Target, a toxin from Betaproteobacteria (possibly a single domain of it): MLRIRFTNSAEADLLELWLTIAEENLVAADESLDSIQSTVSLLATQPEMGRARPELANGLRCFPTRTSYIIFYMLDKDGLLVVRMLHHARDIDADYFS

Starting nanobody: QVQLQESGGGLVQAGDSLRLSCAASGRTFSIRAIGWFRQAPGKEREFVAGIEMHFRRTHYADFVKGRFTISRDNVKNTVYLQMNSLKPEDTAVYYCAAAEEFSFVLEEEDFDYWGQGTQVTVSS

A model of the two together, with the target as the first chain:
Amino acid sequence: MLRIRFTNSAEADLLELWLTIAEENLVAADESLDSIQSTVSLLATQPEMGRARPELANGLRCFPTRTSYIIFYMLDKDGLLVVRMLHHARDIDADYFS
Amino acid sequence: QVQLQESGGGLVQAGDSLRLSCAASGRTFSIRAIGWFRQAPGKEREFVAGIEMHFRRTHYADFVKGRFTISRDNVKNTVYLQMNSLKPEDTAVYYCAAAEEFSFVLEEEDFDYWGQGTQVTVSS
């Protein structure tokens, strides 16, 4: 299993996700963190599962979660790096990754 | 740089309680997690408890289950380990450690800074 790390932006995105859900249901917000952790752990064992998105950034892949957010990640020398977590309704372009 | 200073260790009897403190100084705003580890003579260092700075989730090793509680005081940049119902098996040097990167899993290699340790001795 690859080592898992989050950029500062990805951590901030995750906090935004948590806060958004917590406005309605704290238990659901915490359950969403557990679900995302399981998904990222699965990606660390099989990083090719995500769809390649080279048009957004070199080496970038994405994978949906059970929330309205998409995991954006890449591989580096230290393992699996989560670079952003963005709401699927956003108009996502390369600027989110520069 | 982050510096960590443990305090609160000592000699107690089985069944007693003890509270360890970990005071952080330096670039404390960069810390994403603080954890407690312990090492008994002749054994490998092992995770005890940890706390995430942003999500405030707490993590405990199975052997701790219900006896120890990790908490923090954001004003003082201090993390505490409340140890209740102590057993002779809890005798060890306890280390405080800090990680600068967020991860869901708090493993020893994720921690970048380490304190000098404080001895806890539990007699029968």

The site on the target combines a helical surface with a strand. In the nanobody's CDR1 and CDR2, Arg32 and His54 engage target Glu11, Phe55 rests on a hydrophobic patch, and Arg57 pairs with target Asp34. In CDR3, Phe102 and Phe104 meet target Phe6 and Leu14, while Glu101 and Asp110 pair with target Arg5 and Arg3.

Residues are numbered sequentially along each chain, not by an antibody scheme. Every structure and change in binding here is computed, not measured.

## Mutant 1

With arginine 57 to serine, glutamate 101 to glutamine and serine 103 to arginine, the binder is predicted to be far looser than the running best, here the starting nanobody. No reliable complex emerges. The mutations remove the charges that paired with target Asp34 and Arg5, and add bulk where Ser103 hydrogen-bonded to the backbone of target Ile4. Any of these could be responsible.

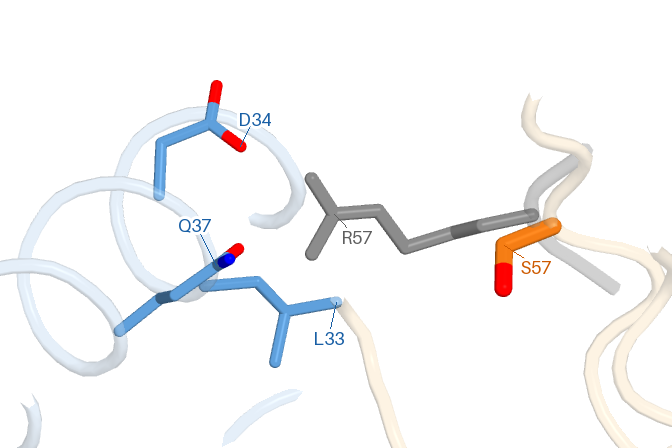
Arginine 57 to serine, overlaid on the earlier pose, with the old side chain gray, the new one orange, and target Leu33, Asp34 and Gln37 blue. Only one of the repeated predictions is pictured each time, with dashes for its possible hydrogen bonds; the discussion ignores those that don't recur across predictions.

## Mutant 2

Phenylalanine 55 to isoleucine, phenylalanine 104 to leucine and valine 105 to methionine should, by prediction, come out far behind the running best. The binder's placement becomes uncertain. Phe55 covered target Leu14, Leu15, Trp18 and Leu33, and Phe104 lay against target Phe6, Leu14, Ile36 and Gln37, while Val105 had no lasting contact. Smaller, branched side chains may fill those surfaces less well than flat rings.

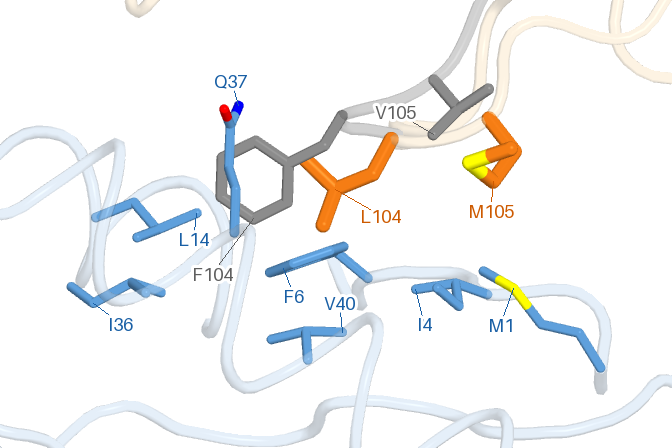
Phenylalanine 104 to leucine and valine 105 to methionine, with target residues including Ile4, Phe6, Leu14 and Gln37.

## Mutant 3

Applied to the running best, phenylalanine 102 to tyrosine, serine 103 to histidine and aspartate 110 to glycine are predicted to disfavor binding strongly. No dependable pose is found. Phe102 sat against target Phe6, Glu11 and Leu14, where an added hydroxyl might not fit. Ser103's hydroxyl and the salt bridge to target Arg3 go too, so the cause is unresolved.

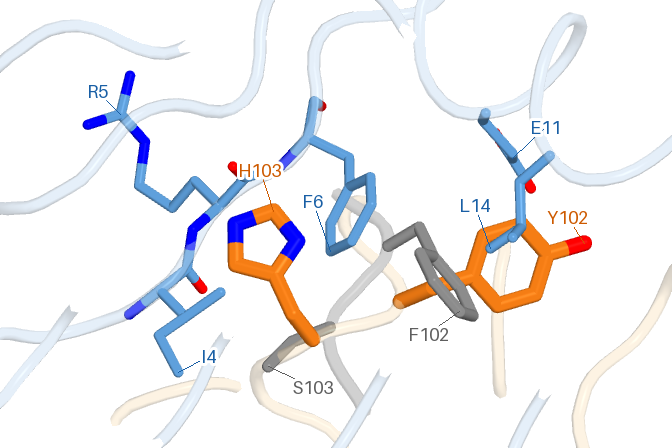
Phenylalanine 102 to tyrosine and serine 103 to histidine, overlaid on the earlier pose near target Ile4, Phe6, Glu11 and Leu14.

## Mutant 4

Phenylalanine 55 to tyrosine, arginine 57 to tyrosine and aspartate 110 to serine give a binder modelled as much looser than the running best. Its position is poorly defined. Tyrosine keeps the ring at 55 but brings a polar group to a greasy patch, and neither of the other new residues can form a salt bridge with target Asp34 or Arg3.

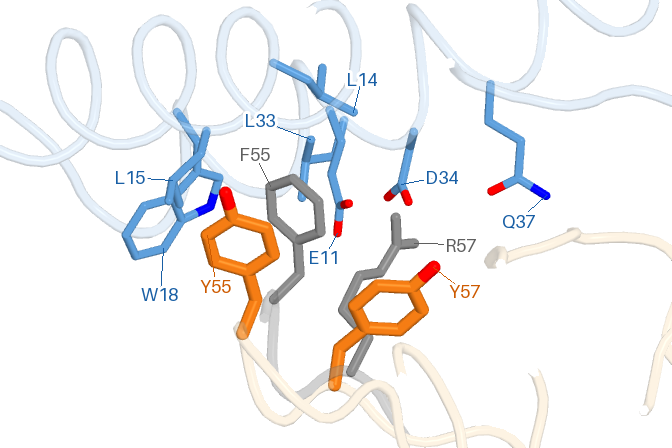
Tyrosines replacing Phe55 and Arg57, overlaid on the earlier pose near target Leu15, Trp18, Leu33 and Asp34.

## Mutant 5

Tested alone, arginine 57 to methionine is expected to fall far behind the running best. This single mutation is enough to leave the complex unresolved. Methionine could imitate the long stem that arginine lays against target Leu33, but not the charged tip that pairs with target Asp34. That tip is probably what matters.

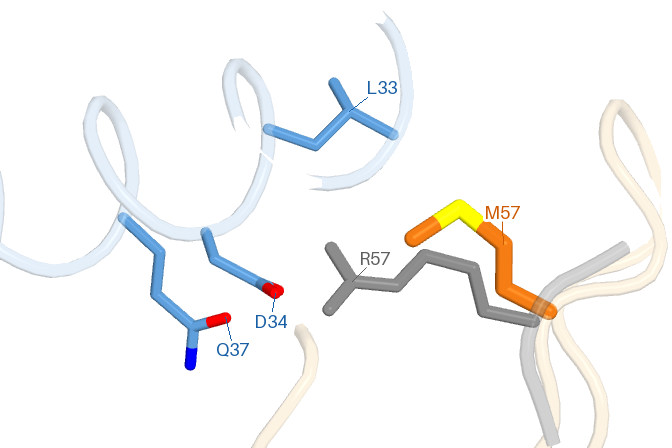
Arginine 57 to methionine, overlaid on the earlier pose beside target Leu33, Asp34 and Gln37.

## Mutant 6

Together, phenylalanine 55 to methionine, serine 103 to isoleucine and phenylalanine 104 to asparagine are predicted to disfavor binding heavily. No trustworthy pose remains. Both rings leave the hydrophobic surface around target Leu14, one replaced by a small polar amide, and isoleucine has no hydroxyl to offer the target strand.

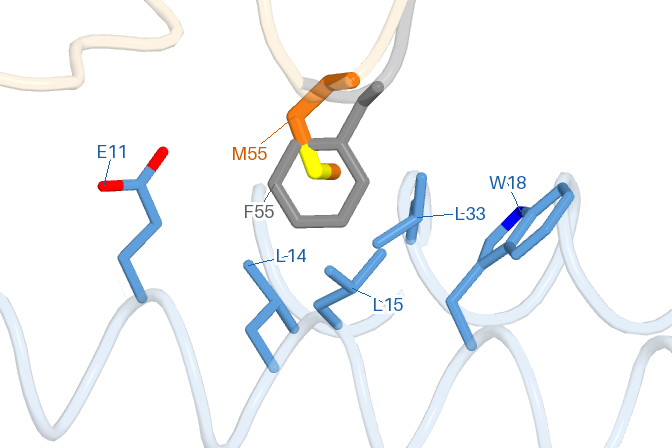
Phenylalanine 55 to methionine, overlaid on the earlier pose near target Leu14, Leu15, Trp18 and Leu33.

## Mutant 7

With aspartate 110 to threonine, the binder is predicted to be tighter than the running best, and takes its place. The contacts do not explain this. Thr110 gives up the salt bridge to target Arg3 without finding a steady partner, and binder Arg32 loses its hydrogen bond to target Asn8. A salt bridge in a model is evidently not always worth keeping.

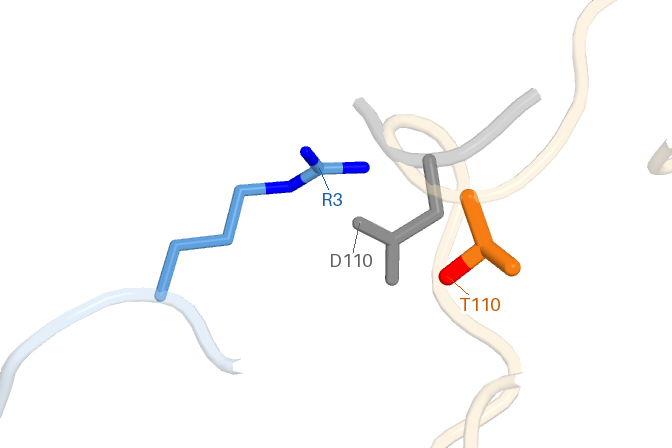
Aspartate 110 to threonine, beside target Arg3.

## Mutant 8

Arginine 57 to glutamine, phenylalanine 102 to glycine and serine 103 to proline should land far behind the running best in predicted binding. The model cannot place this mutant with confidence. Glutamine lacks the charge for target Asp34, and glycine removes the ring against target Phe6 and Leu14. Ser103 has no persistent contact in the running best, but proline could distort its loop.

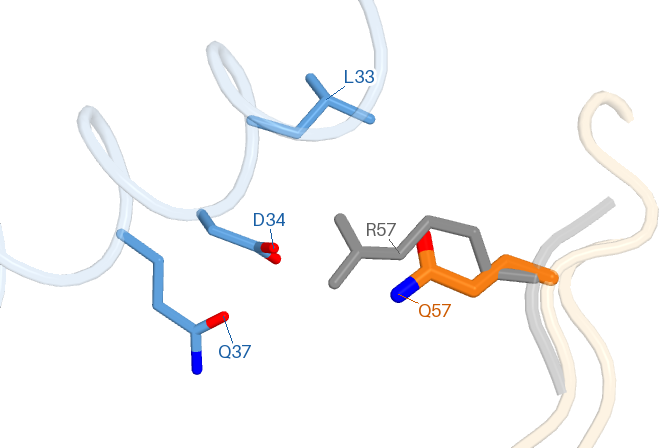
Arginine 57 to glutamine, overlaid on the earlier pose beside target Leu33, Asp34 and Gln37.

## Mutant 9

Applied to the running best, histidine 54 to asparagine, glutamate 101 to isoleucine and valine 105 to phenylalanine are predicted to favor binding. All are carried forward. Asn54 keeps the hydrogen bond to target Glu11. Ile101 trades a salt bridge with target Arg5 for packing against Arg5 and Phe6. Where Val105 only grazed target Gln37, Phe105 lies against Met1, Ile4 and Gln37.

Elsewhere, binder Arg32 regains its hydrogen bond to target Asn8, binder Arg57 adds one to target Gln37, and binder Phe102 forms a main-chain hydrogen bond with target Phe6. Broader packing and closer strand pairing plausibly help, though no mutation can be credited individually.

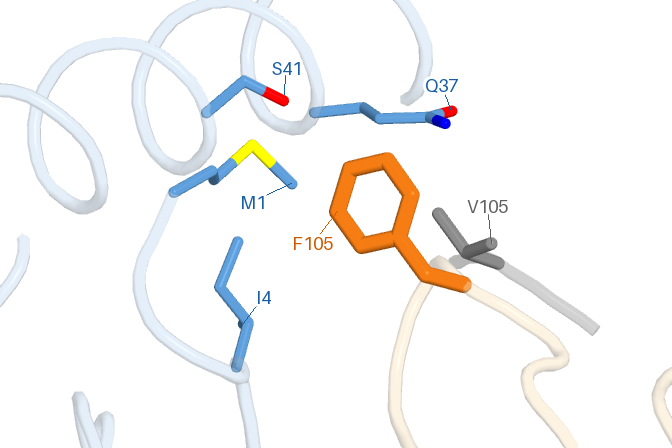
Valine 105 to phenylalanine, with target Met1, Ile4, Gln37 and Ser41.

## Mutant 10

Arginine 32 to lysine makes the binder looser than the running best in the prediction. Lysine preserves the packing and salt bridge with target Glu11 but loses the hydrogen bond to target Asn8. Arginine's broad, forked tip can serve both partners, which probably makes it the better fit.

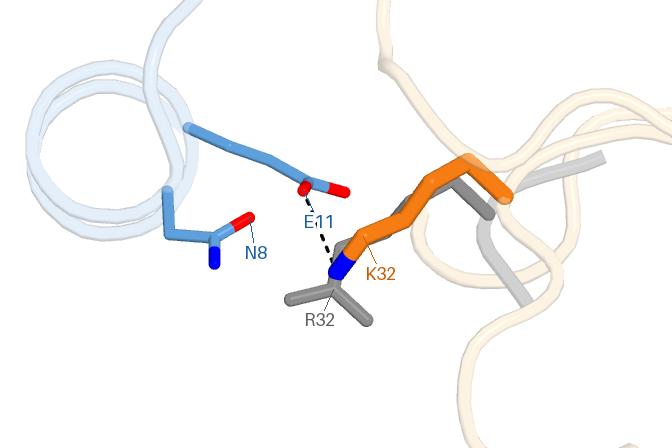
Arginine 32 to lysine, with target Asn8 and Glu11.

## Mutant 11

Asparagine 54 to glycine, phenylalanine 104 to tyrosine and threonine 110 to serine are expected to trail the running best by a wide margin. The binding geometry becomes unreliable. Glycine has no side chain to bond with target Glu11, and tyrosine's hydroxyl may crowd the pocket lined by target Phe6, Leu14, Ile36 and Val40. Thr110 only brushed target Arg3, so it has little contact to lose.

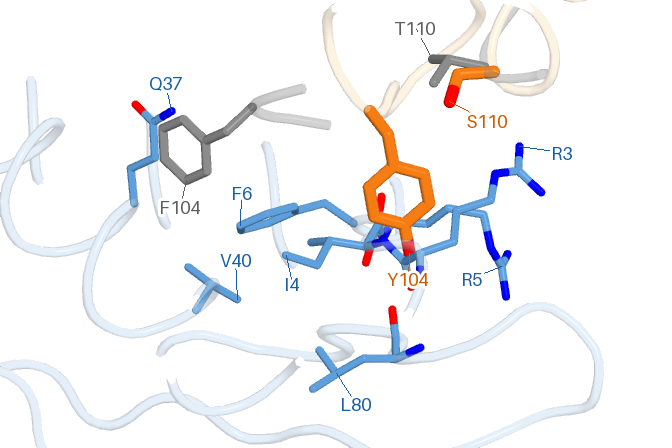
Phenylalanine 104 to tyrosine and threonine 110 to serine, overlaid on the earlier pose near target Arg3, Phe6, Gln37 and Val40.

## Mutant 12

In combination, asparagine 54 to glutamate, arginine 57 to leucine and glutamate 109 to methionine are computed to disfavor binding strongly. No clear pose survives. Glu54 would put a negative charge beside target Glu11, and leucine cannot reproduce arginine's polar bonds to target Asp34 and Gln37. Glu109 lay against target Arg3 and bonded to it through the backbone, which methionine could in principle also do.

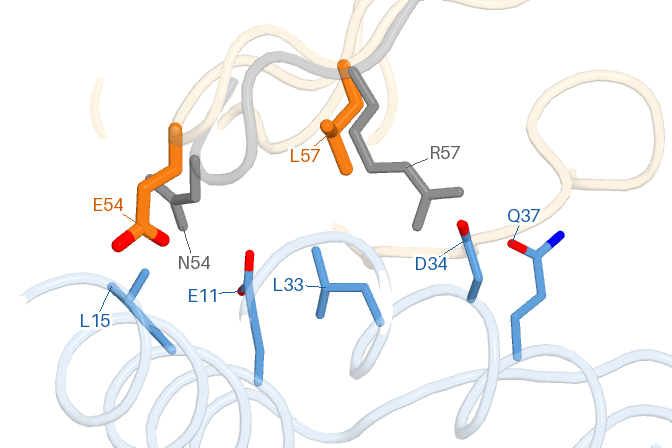
Arginine 57 to leucine and asparagine 54 to glutamate, overlaid on the earlier pose near target Glu11, Leu33 and Asp34.

## Mutant 13

With arginine 57 to tryptophan, phenylalanine 102 to isoleucine and phenylalanine 104 to leucine, the modelled binder is far looser than the running best. Its docking is uncertain. Tryptophan offers target Asp34 no charge, and the CDR3 replacements, though hydrophobic, may lack the size and shape to cover target Phe6 and Leu14.

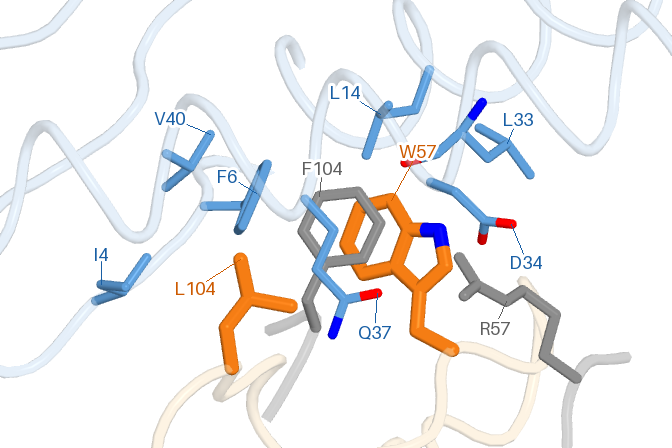
Phenylalanine 104 to leucine and arginine 57 to tryptophan, with target residues including Phe6, Leu14, Leu33 and Asp34.

## Mutant 14

Phenylalanine 55 to leucine, arginine 57 to tyrosine and phenylalanine 104 to threonine should finish far behind the running best, according to the prediction. No convincing complex forms. Both hydrophobic contacts around target Leu14 would shrink, but losing the salt bridge to target Asp34 might be enough by itself, as mutant 5 suggests.

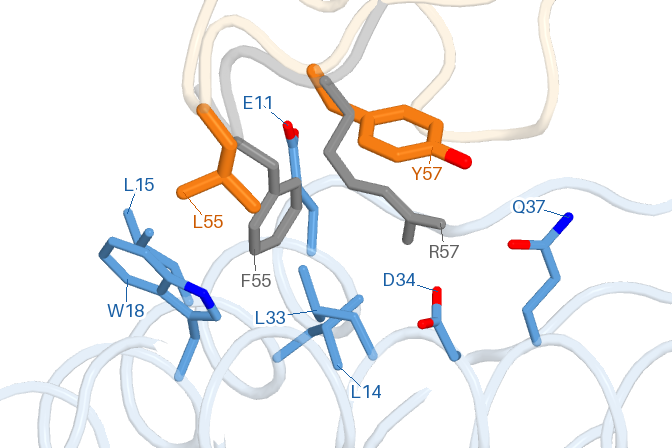
Phenylalanine 55 to leucine and arginine 57 to tyrosine, overlaid on the earlier pose near target Leu14, Leu15, Leu33 and Asp34.

## Mutant 15

Applied to the running best, phenylalanine 55 to tyrosine, isoleucine 101 to glutamate and phenylalanine 102 to leucine sharply disfavor predicted binding. The pose is again doubtful. Glu101 replaces the packing on target Arg5 and Phe6, but earlier designs docked with it. Suspicion therefore falls more on the hydroxyl near the target's leucines and the missing ring at 102.

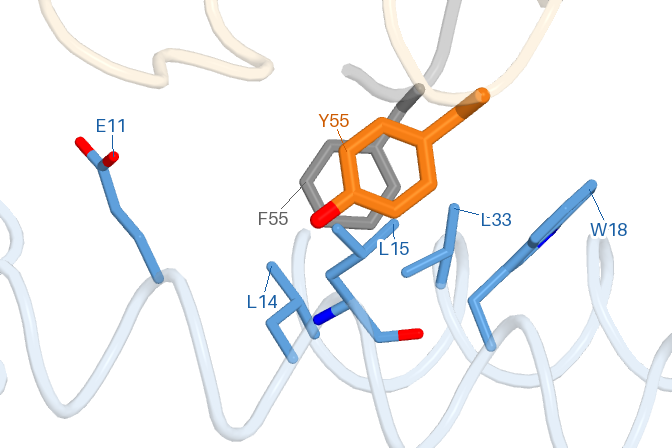
Phenylalanine 55 to tyrosine, with target Glu11, Leu14, Leu15, Trp18 and Leu33.

## Mutant 16

With arginine 56 to glycine, glutamate 100 to valine and threonine 110 to asparagine, the binder is predicted to be tighter than the running best. All are kept. Asn110 hydrogen-bonds to target Arg3, which threonine hardly reached. Position 56 has no stable contact before or after, and Val100 gives up a faint touch on target Asn8.

Binder Phe104 now also reaches target Leu33, while binder Ser103 loses a hydrogen bond to the backbone of target Ile4 and binder Glu109 stops packing against target Arg3. The new contacts may outweigh these losses, but the mutations' separate effects are unknown.

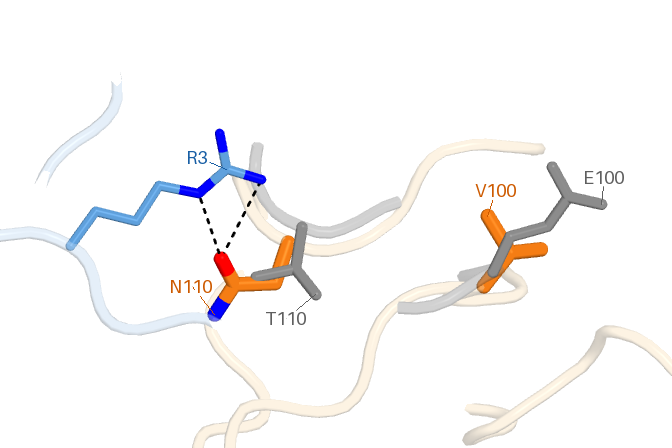
Threonine 110 to asparagine and glutamate 100 to valine, with target Arg3.

## The final design

Mutant 16 is the best overall, with a confidently modelled interface and much stronger predicted binding than the start. It carries Asn54, Gly56, Val100, Ile101, Phe105 and Asn110.

Final sequence: QVQLQESGGGLVQAGDSLRLSCAASGRTFSIRAIGWFRQAPGKEREFVAGIEMNFGRTHYADFVKGRFTISRDNVKNTVYLQMNSLKPEDTAVYYCAAAVIFSFFLEEENFDYWGQGTQVTVSS

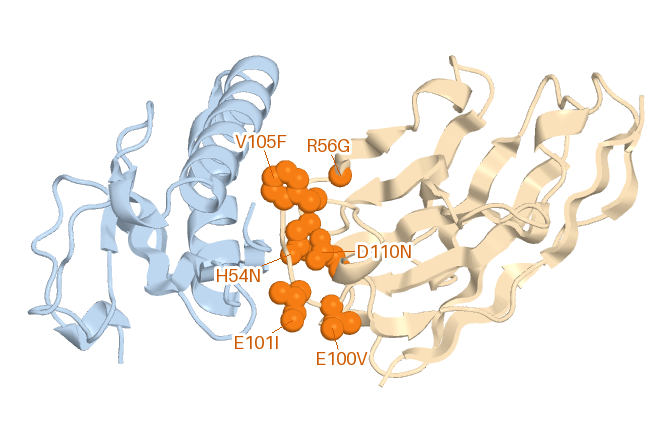
The final complex, with the target pale blue, the binder pale orange, and side chains that differ from the start as orange spheres.

## What this target wants

The predictions favor arginine at binder position 57, facing target Asp34, and at 32, spanning target Asn8 and Glu11. Each has support from a single mutation. They also favor phenylalanine at 55, 102 and 104, covering the hydrophobic surface around target Leu14, although those positions were only changed alongside others.

At binder position 54, a hydrogen-bond donor such as asparagine suits target Glu11. Along the target strand, the favored combination is hydrophobic Ile101 and Phe105, backbone hydrogen bonds from 102 and 109, and a neutral polar residue, asparagine or threonine, at 110. The original salt bridges to target Arg3 and Arg5 appear dispensable.

The predictions argue against removing the charge at 57 or using lysine at 32. Less directly, they warn against glycine or an acid at 54, bulky residues or proline at 103, and replacing the phenylalanines at 55, 102 or 104, even with tyrosine.